# A helical minibinder against a Providencia SMI1/KNR4 family protein

The starting design was a 78-residue, three-helix minibinder that lay with its first helix across an SMI1/KNR4 family protein from Providencia.

Target sequence: MKISKLFHDSNLVIEYSLPGISEDVFKQCLPFDFLGKNELFNLYSSMNGGYFSKGAYFYRDIFYDIPHGYYNAMEIESFYFIPEKNLYSDALRSIPEVWQLRKNNLSAITDFYDCRIPFAGDAGDHDFCLNINSGKIEYFKLGLNKEEDECVIVAPSFRDFCTNIQSTRRK

Starting design: GPEERPQFSKLIDEMRILYQKVEAEKNPARKARLLELVAEFMEVVKEVVAMENDDPEIKKGVEELEEIIEEIKELLAQ

Computed backbone of the complex, before any changes:
């Protein structure tokens, strides 16, 4: 496996990944129990963040009925990294950085990010989040104002999300 | 390239914060000018979002967004 066993599409191109982290570093960053924690650690222990330089796509209709005219295709730009002592990236944002920013300044929904870990983003600076109560993957589209914010369900689990990311768009 | 994408995202985050002040502006002429700059910002964002993740033109877009943000900040400071 070139990148991680969780990514099943072998044509995905991931760059700027940081070295996988230890369980101790992971637990220091996320010091609580939650649904999906083992799956998240499984990825981050071998690949700490990364940038999809040749594109990455996810289709919600794999798991859910998507209403006519509603967005089905999701583009993923990058996975955020988990920092450890003096480890930083010029190419990636970190989970704690994005999470704190969302909780403090950008969410129109006052408690949305309290229970959602943002772990990846798209080119428009919206987040893919792990819901710590359900283990599901959700997408939060942040608008310029509160009325434009939108949350949609993406995948039933972190594993389902990662294993179904595709290197190309559907025709 | 990839190094410009995090800066691009940070500029969008900054605009989301600044937009709260734009909405709160009471002077109609100043607000109209601010909203023109917001629209210009969002058009550049749309163009950059449509680029491939490794497109060398992303840097030019980021520089334009930085200029627009600075102009908005100057108007809000008046």

Near the binder's N terminus, P2 rested on target Y16 and Y51, and R5 formed a salt bridge with target E77. Midway along the helix, D13 paired with target R93 and R102, and R16 with target D125. Farther on, Y19 lay against target L144 and N145. Helix 2 and the following loop supplied additional contacts.

Each round added mutations to the template, meaning the best design up to that point. All structures and changes in binding described here were predicted by computation, and none was measured.

## Round 1: I12L

I12L scored below the template. Leucine touched target D125 from helix 1, as isoleucine had, but the binder shifted, and contacts including that of its P6 with target A91 were traded for others. Moving the side chain's branch point may have altered how the helix sat.

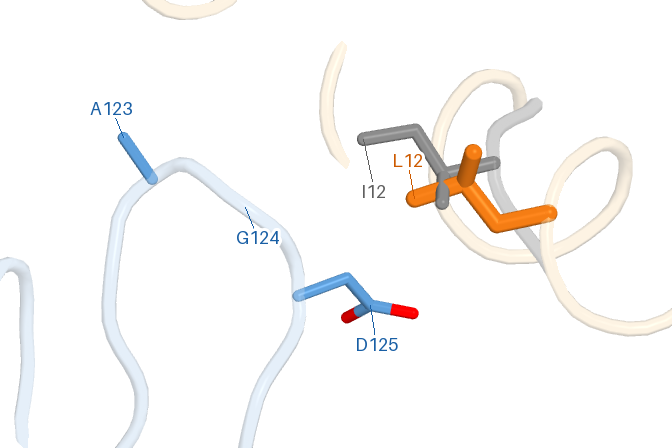
I12L is shown with the old side chain in gray, the new one in orange, and target A123, G124 and D125 in blue. These views use one predicted model apiece and draw its polar contacts as dashes; only those that persist from model to model count as bonds in the text.

## Round 2: I12N+Q20L

I12N+Q20L was expected to hurt binding severely. In helix 1, I12 had leaned on target D125, while Q20 had only grazed target N105. The mutant could not be placed reliably on the target. Losing the nonpolar bulk of I12 was a plausible cause, although neither mutation was tested alone.

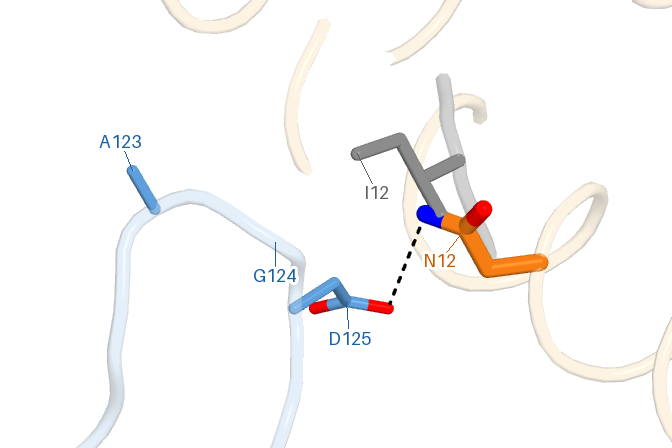
I12N appears beside target A123, G124 and D125.

## Round 3: P28E

P28E scored about level with the template and was not kept. Neither proline nor glutamate made a lasting target contact from this helix 2 position, which probably explained the indifference.

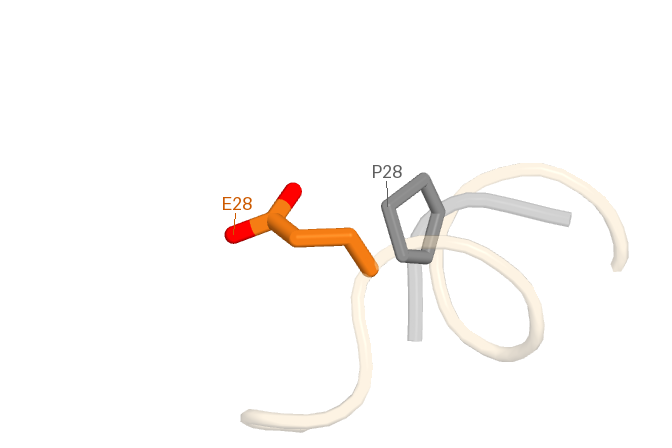
P28E is shown with no target residue near enough to draw.

## Round 4: P2K+R16V+Y19F

P2K+R16V+Y19F was far less likely to bind, by the model, and gave no dependable binding arrangement. All three original residues had touched the target. Valine could reproduce neither the salt bridge of R16 nor its hydrogen bonds to the backbone of target D125 and L142. However, the loss of proline beside target Y16 and Y51, or of the tyrosine hydroxyl near L144 and N145, could also have contributed.

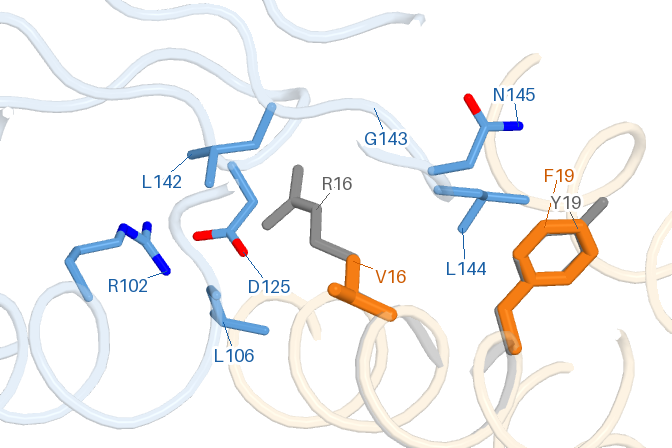
R16V and Y19F, laid onto the earlier design's pose, appear with target residues including R102, D125, L142, L144 and N145.

## Round 5: P6F+E23R+E66R

P6F+E23R+E66R was expected to help and became the template. In helix 1, P6 had touched only target A91, whereas phenylalanine spread along the target loop from D90 to R93. Binder E23 had brushed target N145; arginine settled against it and formed a salt bridge with target E147. Position 66, in helix 3, had no stable contact before or after. The broad aromatic ring and the new charge pair were both plausible contributors, but their effects were not separated.

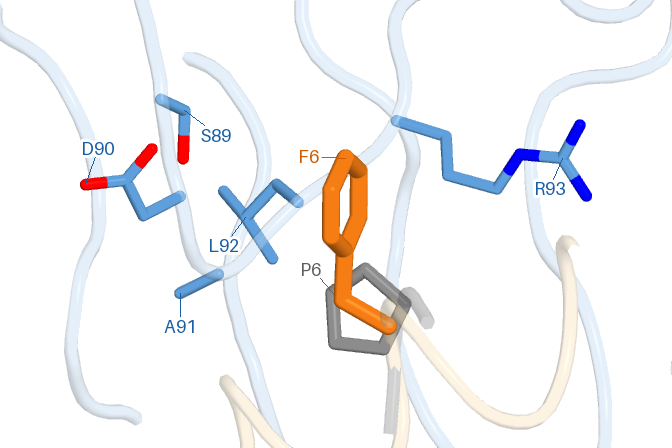
P6F is shown with the target loop from S89 to R93.

## Round 6: S9H

S9H scored below the template. Serine had rested on target D125 from helix 1. Histidine hydrogen-bonded to target E77 and D125 and also reached R93 and A123. Meanwhile, binder F6 lost its packing against target A91, and R16 its packing against target D125 and L142. The larger side chain seemed to gain contacts at the expense of others along the helix.

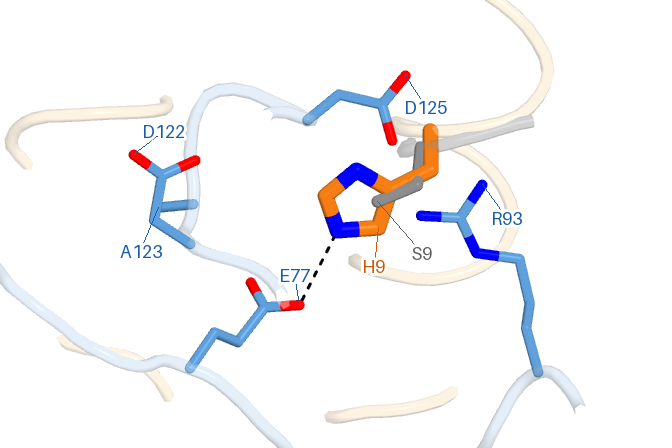
S9H appears among target E77, R93, D122, A123 and D125.

## Round 7: L35A+N53D

L35A+N53D was more likely to bind, by the model, and both mutations were carried forward. Position 35, in helix 2, had no persistent target contact in either form. In the loop after that helix, N53 had hydrogen-bonded to the backbone of target F52. Aspartate, a good hydrogen-bond acceptor, bonded to target Y51 instead while still lying against it. Binder I17 also gained contact with target N105. The new bond may have helped, though an indirect effect of L35A remained possible.

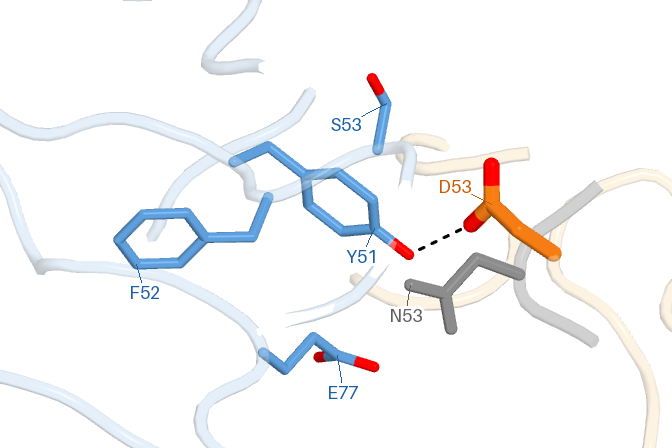
N53D is shown with target Y51, F52, S53 and E77.

## Round 8: E3K+S9N

E3K+S9N scored about the same as the template, which was left unchanged. Near the start of helix 1, E3 had scarcely reached target D90, whereas lysine formed a salt bridge with it. Binder S9, which in this template hydrogen-bonded to target R93, gave way to an asparagine that bonded to target E77. Either both mutations mattered little or their effects cancelled.

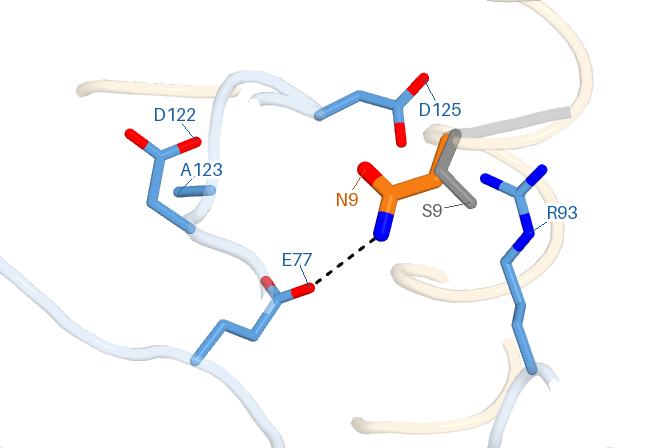
S9N appears with target E77, R93, D122, A123 and D125.

## Round 9: E3K

E3K alone scored above the template and was adopted. Lysine again lay against target D90 and formed the salt bridge, replacing a like charge with a complementary one. This apparently outweighed a lost contact between binder R16 and target L106. The result also suggested that S9N had offset the benefit in round 8.

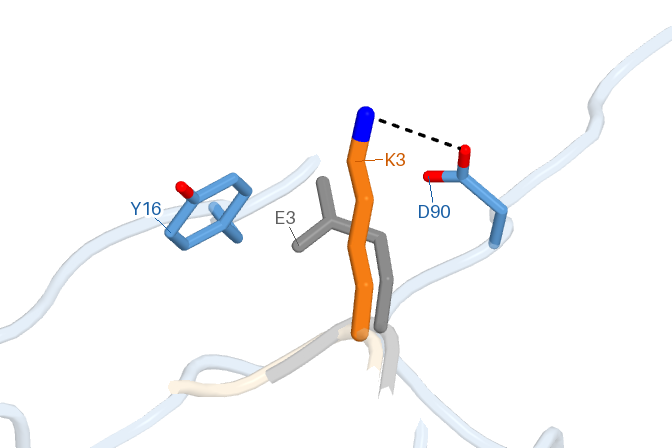
E3K is shown beside target Y16 and D90.

## Round 10: S9D

S9D was expected to hurt binding greatly. Serine had hydrogen-bonded to target R93 and touched D125, but aspartate held no stable contact, and the binder adopted a different pose. A negative charge was probably unwelcome so near target E77 and D125, despite the neighbouring arginine.

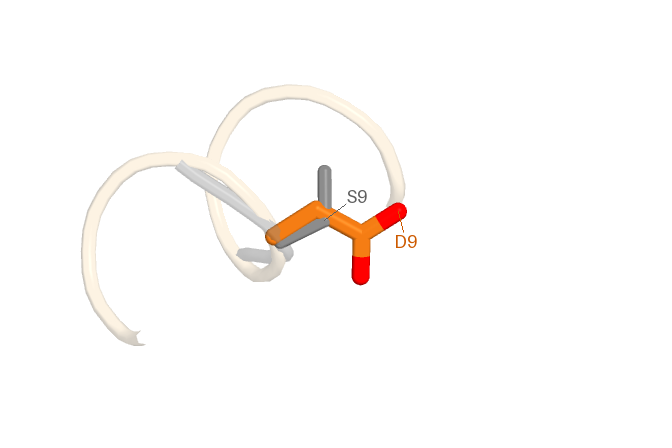
S9D is shown with the old binder laid onto the new pose and no target residue within drawing distance.

## Round 11: P2I+R16W

P2I+R16W scored far below the template, and no convincing complex emerged. Binder P2 had rested on target Y16 and Y51. R16 had paired with target D125 and donated hydrogen bonds to the backbone of G124, D125 and L142. Tryptophan, bulky and uncharged, probably could not sustain that network, although P2I may have shared the blame.

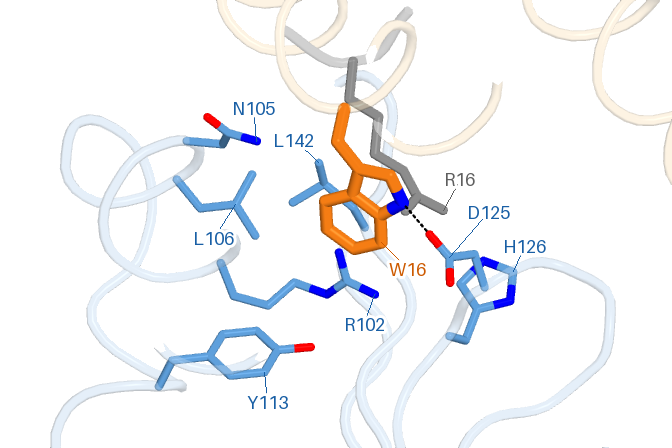
R16W appears among target residues including R102, L106, D125 and L142.

## Round 12: F8L

F8L was about as likely to bind as the template, by the model, and was not retained. Both side chains only skimmed target A123 from helix 1. The salt bridge between binder R5 and target E77 disappeared, and the contacts did not explain why this carried no clear cost.

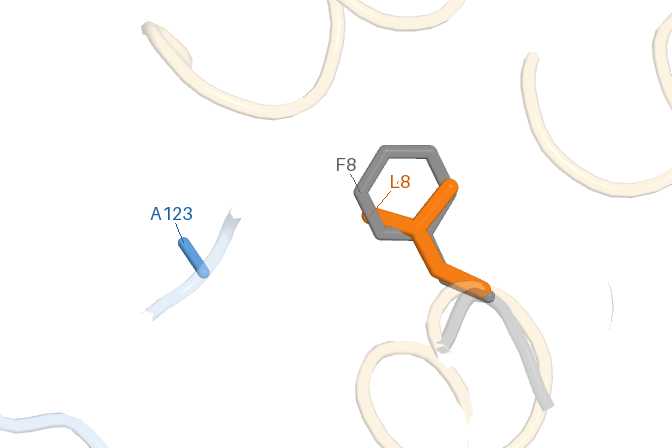
F8L is shown next to target A123.

## Round 13: P2T+R16K+V49A

P2T+R16K+V49A was much less likely to bind, by the model, and its placement was uncertain. Lysine preserved the charge of R16 but lacked the flat guanidinium group that can donate hydrogen bonds in several directions. Charge alone may therefore have been insufficient. Yet the other mutations also replaced packing residues, P2 on target Y16 and Y51 and helix 2's V49 on target A123, so the cause stayed unresolved.

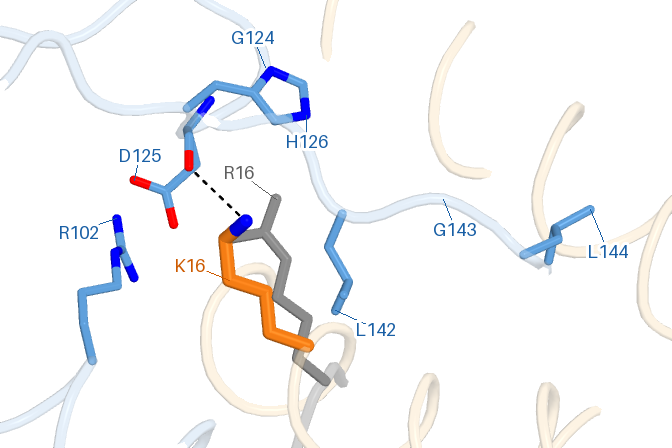
R16K appears with target residues including R102, G124, D125 and L142.

## Round 14: M15N+R16F

M15N+R16F was expected to hurt badly. In helix 1, M15 had made glancing contact with target L144, and asparagine made none that lasted. Phenylalanine lay against target L101, R102, N105 and L106, without arginine's bonds to G124, D125 and L142. The binder shifted, and its F6 lost contact with target A91 and L92. Nonpolar packing seemed a poor substitute for the polar network, though R16F was not tested alone.

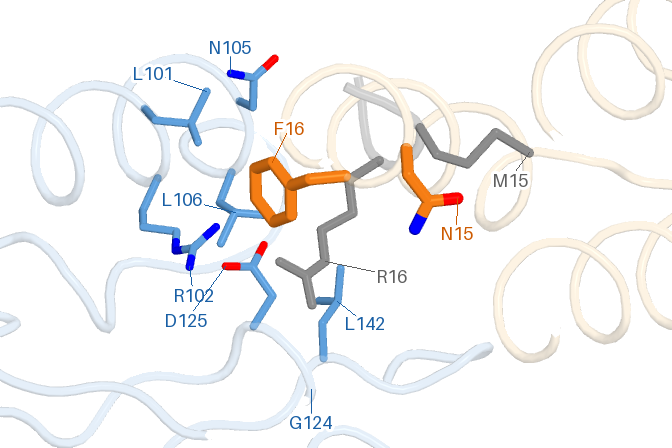
R16F and M15N are shown with target residues including L101, R102, N105, L106 and D125.

## Round 15: R5Q

R5Q scored far below the template. Glutamine still touched target Y51 and E77 from helix 1 but, being neutral, formed no salt bridge. Binder S9 also lost its hydrogen bond to target R93. Since the bridge had vanished without clear cost in round 12, the penalty may have reflected the missing positive charge more broadly, the disturbance at S9, or both.

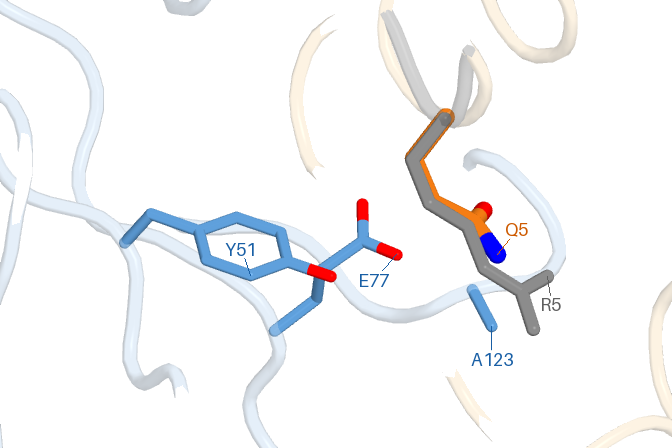
R5Q appears beside target Y51, E77 and A123.

## The resulting design and the target's preferences

The best design was the template from round 9, carrying E3K+P6F+E23R+L35A+N53D+E66R. It scored far above the starting design, and its interface was predicted with confidence.

Final design: GPKERFQFSKLIDEMRILYQKVRAEKNPARKARLAELVAEFMEVVKEVVAMEDDDPEIKKGVEELREIIEEIKELLAQ

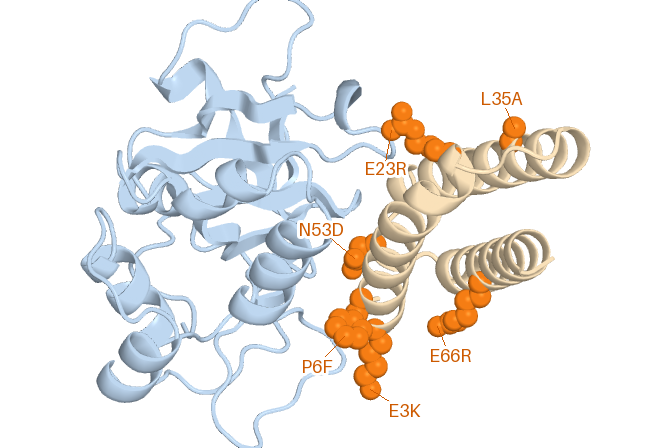
The final complex shows the target in pale blue, the binder in pale orange, and side chains that differ from the start as orange spheres.

The predictions favored an interface carried by helix 1, with charges matched to the target: lysine at 3 for D90, arginine at 5 for E77, and arginine at 16 for D125 and the nearby backbone. Every variant lacking R16 fared far worse, although each carried other mutations. Small, neutral serine suited position 9, and isoleucine suited position 12.

Phenylalanine at 6, against the target's D90–R93 loop, and aspartate at 53, against target Y51, were favored as parts of combinations. So was R23, though its bridge to target E147 was not among the final contacts. Binder D13, Y19 and M42 kept their contacts but were never varied, while P2 and V49 were changed only alongside R16.

The predictions argued against bulk or negative charge at position 9, reshaping position 12, neutralizing position 5, and giving up the hydrogen-bonding arginine at position 16.